The binder covered a surface of the ribosomal silencing factor RsfS, from Gammaproteobacteria, where the face of a β-sheet meets a helical stretch and nearby loops. Aromatic and aliphatic side chains lay there among charged ones. Nothing was tested at the bench: all structures and all effects on binding were computed.

Target sequence: MMINEVKDKLMEALDEVKAINPVAFDVEGLVSYADWVVIASATSNPHLKAMVRKSEEAMLKAGIKPIGIEGNNGSSEWILIDFGDIVLHLFTEEKRDFYNLEKLFVRAD

Starting binder, a helical miniprotein of 79 residues: MSKEEELKEKLHELRKALIKAAALIARIIEIAELRDPSEEDEENFEELVRELIEVLEKAREIEEEIEELAEEVGEEEEQ

This is the structural model for those sequences.
């Protein structure tokens, strides 16, 4: 399965779990560590945890194990899931605005 | 778990820490470049700096573990 198709499967999973404003950024050549960065928001900590589980299930069905998860400790409002060529950032809505990671991945010039 | 597998796991831990650090640095620079920062901007700047320091301290600890594991792998080759 090609990485773009895998990214699409992740986006479908986020939609199924009703993630808020999931966005995928093509970062090949922009950063050295991934081909895609995906960002989405949750309405609550329980929703954030559901999004983590749904994302992991979808990626495993596509044959991709997470390399690791940062911040999945119950009280975190920013979770990073490293799938290797795809990196997923999940936030509560307030923290998405606070960290403003999306600005890093918008191509300029 | 073999020493090589432990080293690989620690390298993955370091990778995650560095990804978070880069994001924090970019946000901090964005606030630092504001012409008329508000009191809220200054508070956010300080919070982000504290968080960056914590992430970098964790990264340094991981790097020390990587150095120890790499040295152990080299010692096995001397047998």
């Amino acid at each position: 399965m090609m990485i773009n198709e895998v990214k699409d499967k992740l986006m479908e999973a986020l939609d199924e779990v009703k993630a808020i404003n999931p966005v995928a950024f093509d970062v090949e050549g922009l950063v050295s560590y991934a081909d895609w960065v995906v960002i989405a928001s949750a309405t609550s900590n329980p929703h954030l945890k559901a999004m983590v589980r749904k994302s992991e299930e979808a990626m495993l069905k596509a044959g991709i194990k997470p390399i690791g998860i940062e911040g999945n400790n119950g009280s975190s409002e920013w979770i990073l899931i490293d799938f290797g060529d795809i990196v997923l950032h999940l936030f509560t809505e307030e923290k998405r605005d606070f960290y403003n990671l999306e600005k890093l991945f918008v191509r300029a010039d | 778990m073999s020493k090589e597998e432990e080293l690989k796991e620690k390298l993955h831990e370091l990778r995650k820490a560095l990804i978070k650090a880069a994001a924090l640095i970019a946000r901090i620079i964005e606030i630092a470049e504001l012409r008329d920062p508000s009191e809220e901007d200054e508070e956010n700047f300080e919070e982000l700096v504290r968080e960056l320091i914590e992430v970098l301290e964790k990264a340094r600890e991981i790097e020390e573990e990587i150095e120890e594991l790499a040295e152990e792998v080299g010692e096995e080759e001397e047998q």

The binder's first helix ran across the target's strand residues Ile67, Glu70, Trp78, Leu80 and Asp82 and reached Leu101 and Leu104. Its second helix lay against the target's Lys95, Phe98 and Tyr99. Each variant was built from, and compared with, the best design so far, called the incumbent. Mutated residues always belong to the binder, and their contact partners to the target.

The first variant combined Arg27Leu and Asn44Ala. Arg27 had hydrogen-bonded to the Phe98 backbone and lain against Tyr99 and Asn100, while Asn44 had touched Phe98. The variant came out behind in the prediction, with no reliable placement on the target. Leucine cannot make arginine's hydrogen bond, which may have mattered in this setting.

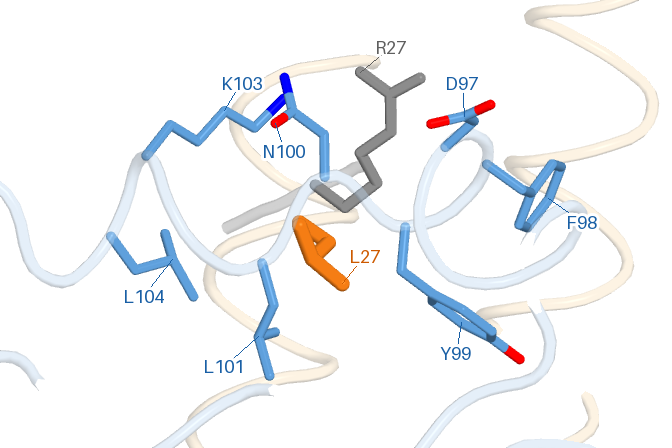
Arg27Leu near the target's Phe98, Tyr99 and Asn100, with the old side chain gray, the new one orange and target residues blue. Each close-up shows one of several predicted models, with close polar atoms joined by dashes; the text counts only contacts that most of the models share.

Lys20Tyr and Arg27Asp came next. Lys20 had rested on Glu70 and Trp78, and Arg27 on the stretch from Phe98 to Asn100. Predicted affinity decreased sharply, and the binding mode was uncertain. Aspartate is short and cannot donate to a backbone carbonyl, though the tyrosine may have shared the blame.

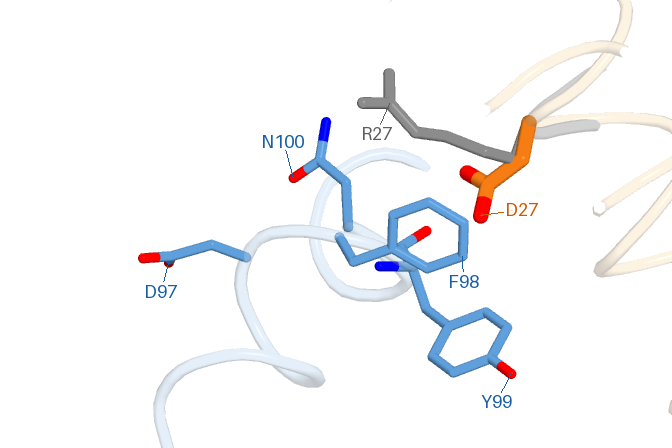
Arg27Asp, laid onto the incumbent's pose, beside the target's Phe98, Tyr99 and Asn100.

Arg15Tyr was paired with Ala23Glu. Arg15 had formed a salt bridge with Asp82 and hydrogen bonds to the backbone of Tyr33 and Gly84; Ala23 had sat against Trp78 and Leu101. The pair was predicted to be damaging, and no dependable pose emerged. Removing a well-paired charge and pushing a carboxylate against hydrophobic groups were both plausible costs.

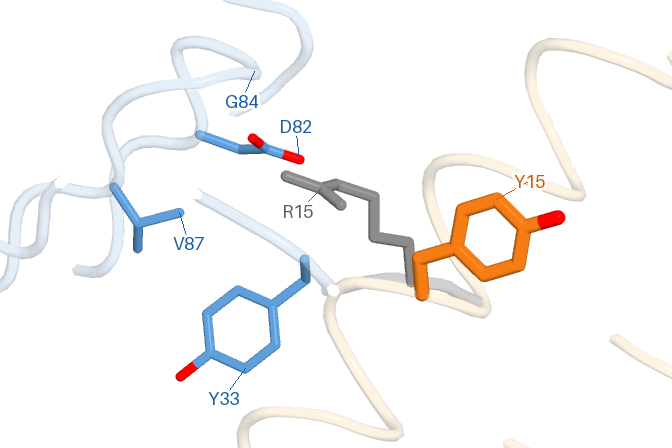
Arg15Tyr, laid onto the incumbent's pose, near the target's Tyr33, Asp82 and Gly84.

Lys20Phe and Asn44Ala replaced the lysine on Glu70 and Trp78 and the asparagine on Phe98. Predicted affinity increased, and this variant became the incumbent. Phe20 kept the lysine's partners and added Gly71, Asn72 and Leu80, while Ala44 still touched Phe98. The binder's Glu51 gained hydrogen bonds to Asn72 and Asn73, although its Glu47 lost a salt bridge to Lys95. The ring probably covered the hydrophobic sheet better than lysine had, but neither mutation was tested alone.

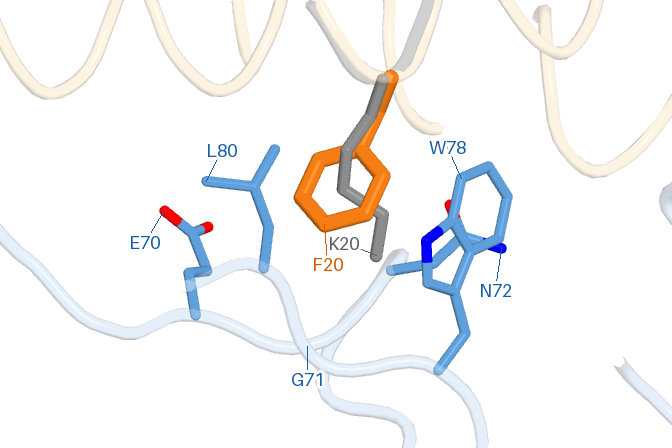
Lys20Phe among the target's Glu70, Gly71, Asn72, Trp78 and Leu80.

Arg27Pro and Glu30Ala altered neighbouring helical turns. Arg27 had bonded to the Phe98 backbone, and Glu30 had made a hydrogen bond to Asn100 and a salt bridge to Lys103. The incumbent stayed ahead in the prediction. Pro27 only grazed Tyr99, and Ala30 had no lasting partner. This end of the helix had lost its polar links, and proline, lacking a backbone NH, may also have strained it.

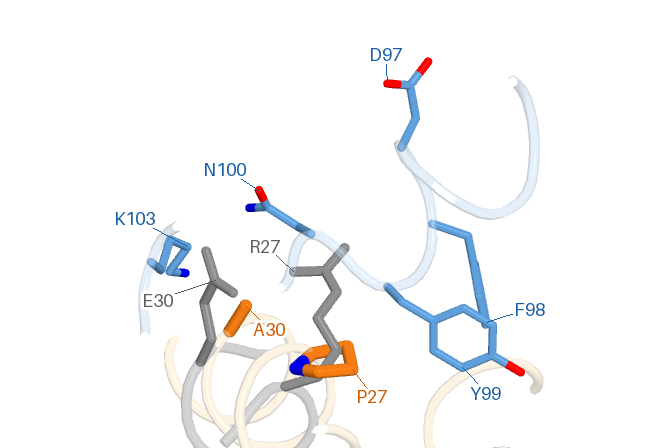
Arg27Pro and Glu30Ala opposite the target's Phe98, Tyr99, Asn100 and Lys103.

Glu30Gln and Glu51Leu exchanged the glutamate paired with Lys103 and the one hydrogen-bonded to Asn72, Asn73 and Tyr99. Together they were predicted to be severely damaging, and the binder could not be placed with confidence. Glutamine cannot form a salt bridge, nor leucine a side-chain hydrogen bond, so either loss could have contributed.

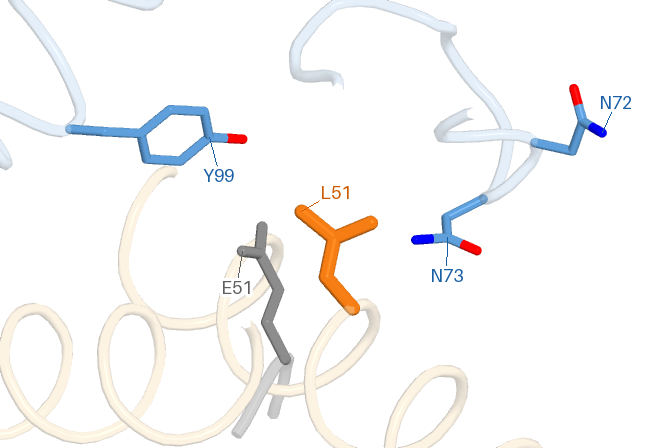
Glu51Leu near the target's Asn72, Asn73 and Tyr99.

His12Thr and Glu51Asp shortened a histidine lying on Ile67 and the glutamate linking Asn72, Asn73 and Tyr99. Predicted affinity decreased. Thr12 still met Ile67, and Asp51 kept the bonds to Asn73 and Tyr99 but lost Asn72 and the packing on Tyr99. Reach may therefore have mattered as well as charge; salt bridges gained elsewhere evidently did not compensate.

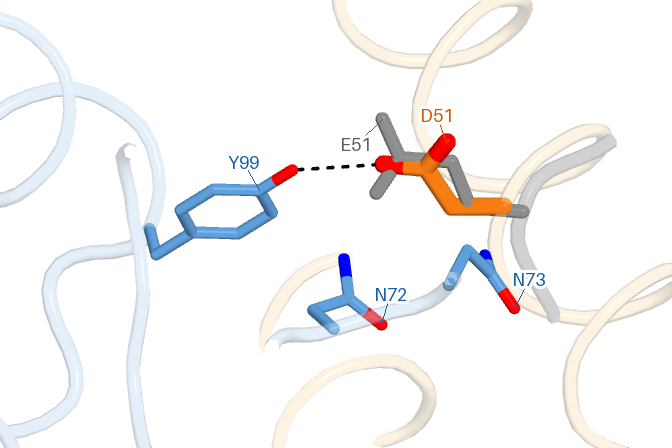
Glu51Asp beside the target's Asn72, Asn73 and Tyr99.

Phe20Arg replaced the ring spread over Glu70, Trp78, Leu80 and their neighbours, while Val73Ile changed a residue away from the interface. In the prediction this variant came out behind. Arg20 formed a salt bridge and a backbone hydrogen bond with Glu70 and still touched Trp78, but gave up Gly71, Asn72 and Leu80. Ile73 found no partner, and the binder's Glu51 lost its bonds to Asn72 and Asn73. An exposed ion pair competes with water and was probably a poor trade for hydrophobic packing.

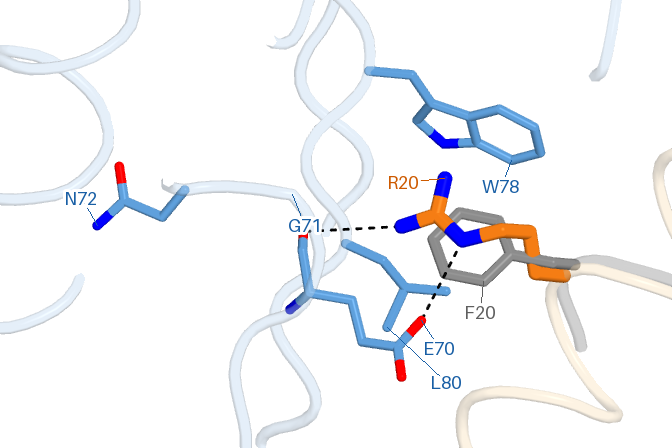
Phe20Arg near the target's Glu70, Trp78 and Leu80.

Phe20Leu changed the same ring on Trp78 and Leu80, and Glu54Asp shortened a residue that had only brushed Asn73. Predicted affinity decreased greatly, with no trustworthy pose. Leucine may have been too small to cover the patch, but the aspartate, a poor helix former, could also have been responsible.

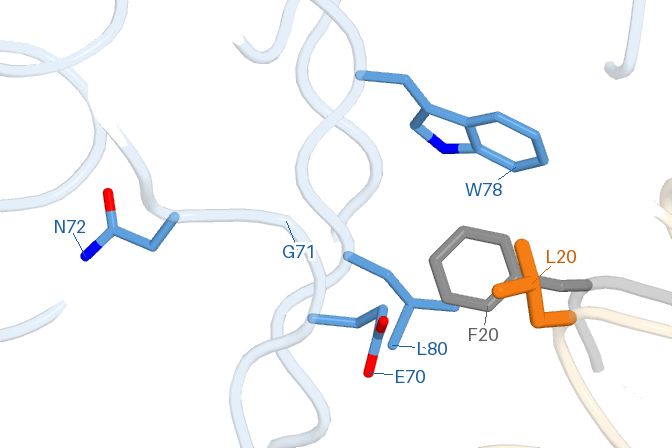
Phe20Leu against the target's Glu70, Trp78 and Leu80.

Phe20Tyr added a hydroxyl to the ring that spanned Glu70 to Asn72, Trp78 and Leu80, and Glu54Lys reversed the charge near Asn73. The combination fell far behind in the prediction. Tyr20 retained only Trp78 and Leu80, Lys54 had no steady partner, and the binder's Lys16 lost Gly68 and Asp82. The hydroxyl may have fitted poorly and displaced the ring, although the charge reversal was not tested separately.

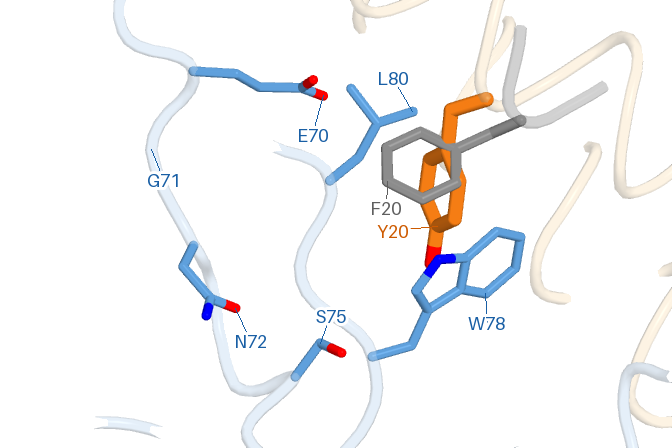
Phe20Tyr near the target's Glu70, Asn72, Ser75, Trp78 and Leu80.

Ile19Pro, Phe20Val and Arg27Leu all fell in the first helix. Ile19 had touched Tyr33 and Leu80, Phe20 the patch around Trp78, and Arg27 the Phe98 backbone. The set was predicted to be highly damaging and gave no convincing complex. A mid-helix proline and the loss of the ring could have explained this, so it revealed little about Leu27.

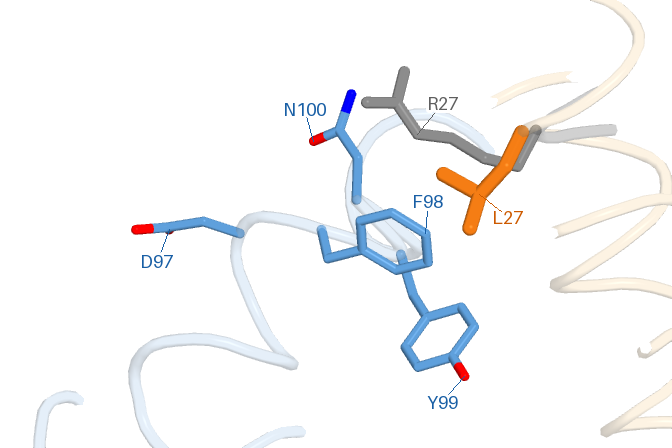
Arg27Leu, laid onto the incumbent's pose, beside the target's Phe98, Tyr99 and Asn100.

Glu47Asn and Glu51Met altered the second helix, where Glu47 had lightly touched Lys95 and Phe98, and Glu51 had bonded to Asn72, Asn73 and Tyr99. A large decrease in predicted affinity followed, and the pose was unresolved. As with leucine, a nonpolar residue at position 51 presumably left those polar partners unsatisfied, though again a second acid was removed alongside it.

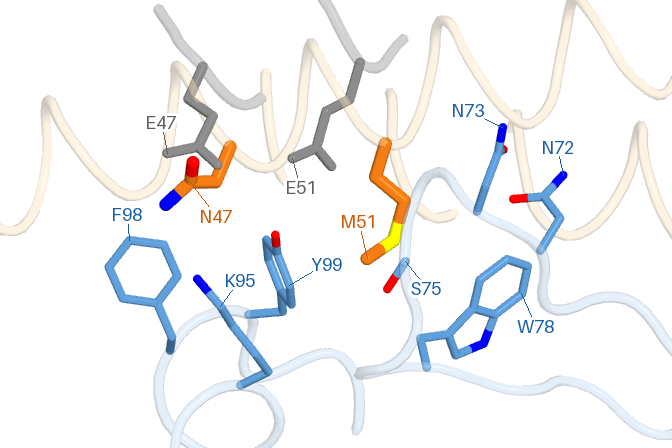
Glu51Met and Glu47Asn near the target's Asn72, Asn73, Lys95, Phe98 and Tyr99.

Ile19Leu reshaped the side chain on Tyr33 and Leu80, and Glu54Asp again trimmed the glutamate at the edge of Asn73. The variant came out far behind in the prediction, without a credible pose. The contacts did not explain so large an effect from such conservative mutations. Asp54 had now appeared in two heavy losses, so neither accompanying leucine could be blamed with certainty.

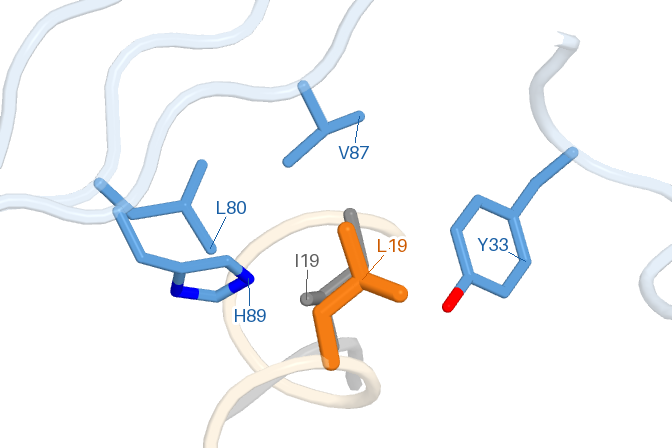
Ile19Leu near the target's Tyr33, Leu80, Val87 and His89.

His12Tyr, Lys16Asn and Ile19Trp were combined. His12 had touched Ile67; Lys16 had lain across Gly68, Glu70, Leu80 and Asp82; Ile19 had met Tyr33 and Leu80. Predicted affinity decreased steeply, and the binder's position was left in doubt. The larger rings may have held the helix away from the sheet.

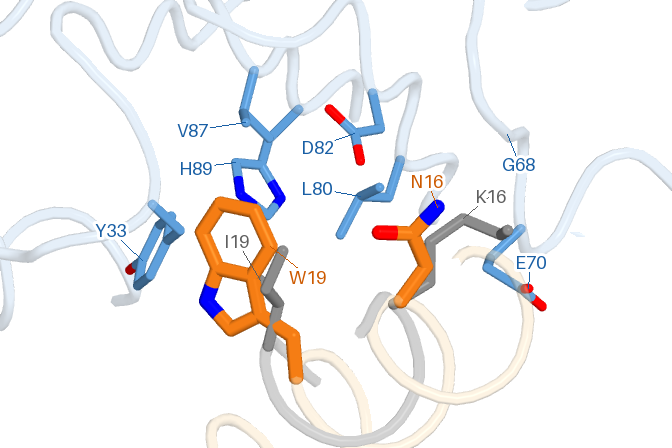
Ile19Trp and Lys16Asn opposite the target's Tyr33, Glu70, Leu80 and Asp82.

Ala26Ser, Arg27Met and Glu54Ile replaced an alanine on Leu104, the arginine bonded to Phe98 and the glutamate near Asn73. They were predicted to be very damaging, and no pose was well supported. A hydroxyl facing leucine may have been unfavourable, but the effects could not be separated.

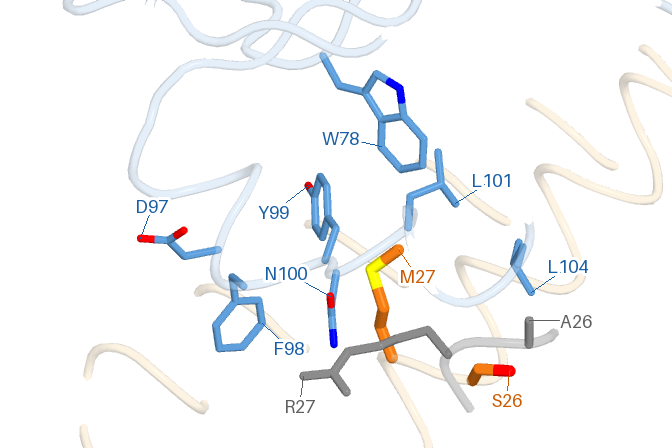
Arg27Met and Ala26Ser near the target's Trp78, Phe98, Leu101 and Leu104.

Lys16Thr, Ala23Thr and Arg27Leu ran along the first helix. Lys16 had stretched over Gly68, Glu70, Leu80 and Asp82, Ala23 had touched Trp78 and Leu101, and Arg27 had engaged Phe98 to Asn100. This variant came out far ahead in the prediction, and all three mutations were carried forward.

The binder shifted on the target. Thr16 lay against Gly68 and Ile69 and hydrogen-bonded to Asp82, Thr23 kept the alanine's partners, and Leu27 settled against Trp78, Leu101 and Leu104. The binder's Glu47 regained its salt bridge to Lys95. Leu27 had appeared in losing variants, so its value probably depended on context: the threonines may have allowed a pose that brought it to this hydrophobic cluster.

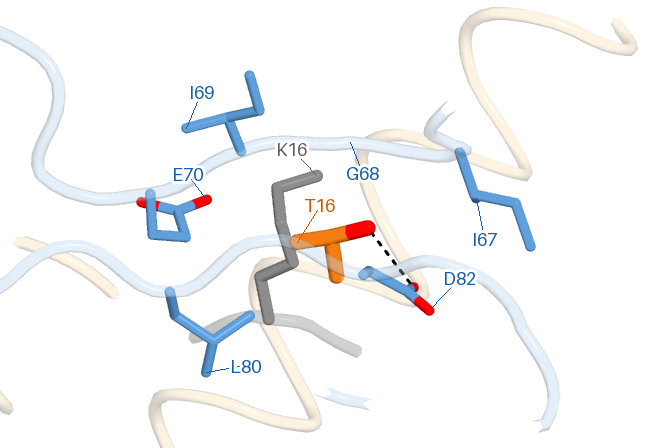
Lys16Thr beside the target's Gly68, Ile69, Glu70, Leu80 and Asp82.

His12Gly removed the side chain on Ile67, and Glu77Leu changed a residue with no regular target contact. The pair was predicted to be advantageous and formed the new incumbent. Gly12 scarcely reached Ile67, and Leu77 remained off the interface. However, the binder's Arg15 now rested on Ile67, its Thr16 bonded to the Gly68 backbone, and its Lys58 packed against Glu70. Removing the histidine may have let the helix settle closer, though an indirect effect of Leu77 remained possible.

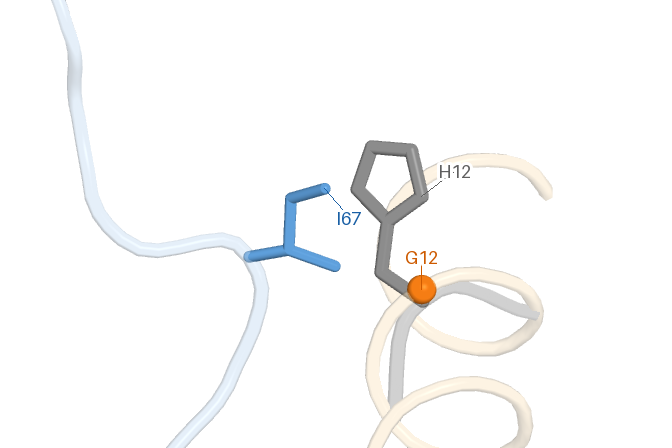
His12Gly next to the target's Ile67.

Glu13Val changed a residue at the fringe of Ile67, and Thr16Lys replaced the threonine bonded to Gly68 and Asp82. Predicted affinity decreased substantially. Val13 touched Gly68, while Lys16 lay across Glu70, Leu80 and Asp82 and bonded to the Leu80 backbone. Both threonine hydrogen bonds disappeared, and the binder's Phe20 lost Glu70. A short hydroxyl-bearing residue seemed to suit this pose better than a long cation, even between acids, though the valine may have contributed.

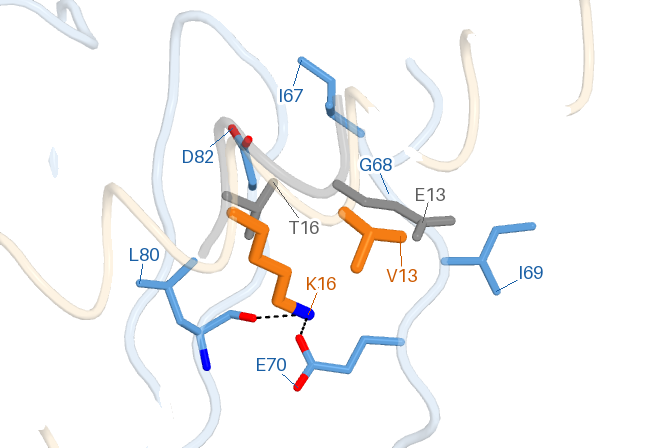
Thr16Lys and Glu13Val near the target's Ile67, Gly68, Glu70, Leu80 and Asp82.

Thr23Ala and Leu48Tyr changed residues lying on Trp78 and Tyr99, respectively. The result was predicted to be damaging. Ala23 still touched Trp78, and Tyr48 met both Phe98 and Tyr99, bonding to the Phe98 backbone. The binder's Glu30 traded Leu104 for a salt bridge to Lys103, and its Glu47 lost Phe98. Looser packing on Trp78 or crowding by the tyrosine may have outweighed the new bonds.

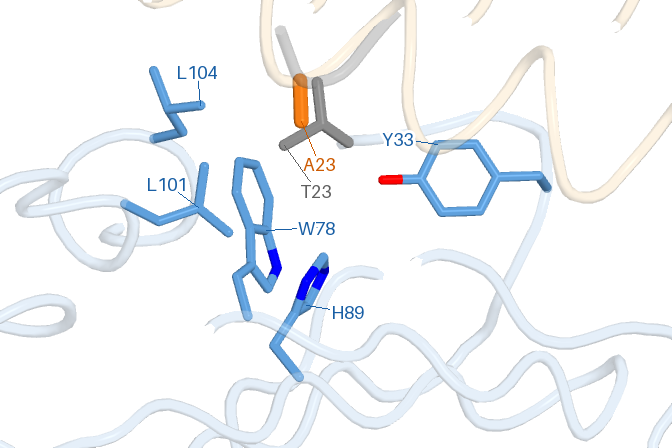
Thr23Ala near the target's Tyr33, Trp78, Leu101 and Leu104.

The best design overall carried His12Gly, Lys16Thr, Lys20Phe, Ala23Thr, Arg27Leu, Asn44Ala and Glu77Leu. It came out far ahead of the start in the prediction, with a confidently modelled interface.

Its sequence: MSKEEELKEKLGELRTALIFAATLIALIIEIAELRDPSEEDEEAFEELVRELIEVLEKAREIEEEIEELAEEVGEELEQ

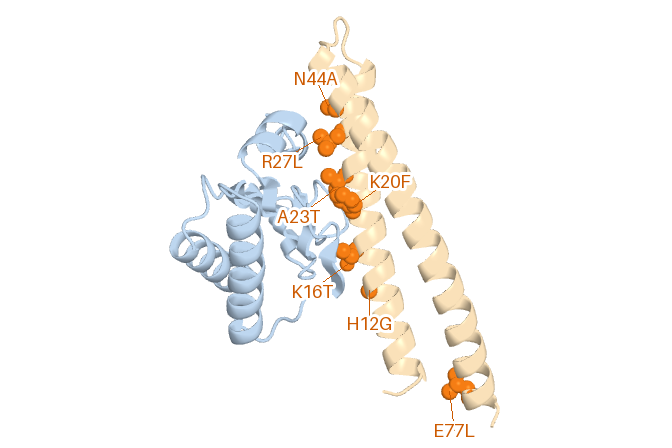
The final complex, with the target pale blue, the binder pale orange and side chains that differ from the start as orange spheres.

For this target, the predictions favoured a largely hydrophobic centre around Trp78, Leu80, Leu101 and Leu104. The binder covered it with phenylalanine at position 20, threonine at 23, leucine at 24, alanine at 26 and, in the shifted pose, leucine at 27, while Ile19 rested on Tyr33. Near the target's Asp82 and Gly68, they favoured arginine at binder position 15, threonine at 16 and minimal bulk at 12. On the second helix, Ala44 and Leu48 covered the target's Phe98 and Tyr99, while Glu47 and Lys58 paired with its Lys95 and Glu70.

The predictions disfavoured variants with proline in the first helix, acids at 23 or 27, large rings at 12 and 19, or any tested replacement for Phe20. Changes to Glu51 and Glu54 also fared badly in the earlier pose, although neither was a steady contact in the final one. Because mutations always came in groups, these preferences were best supported as combinations.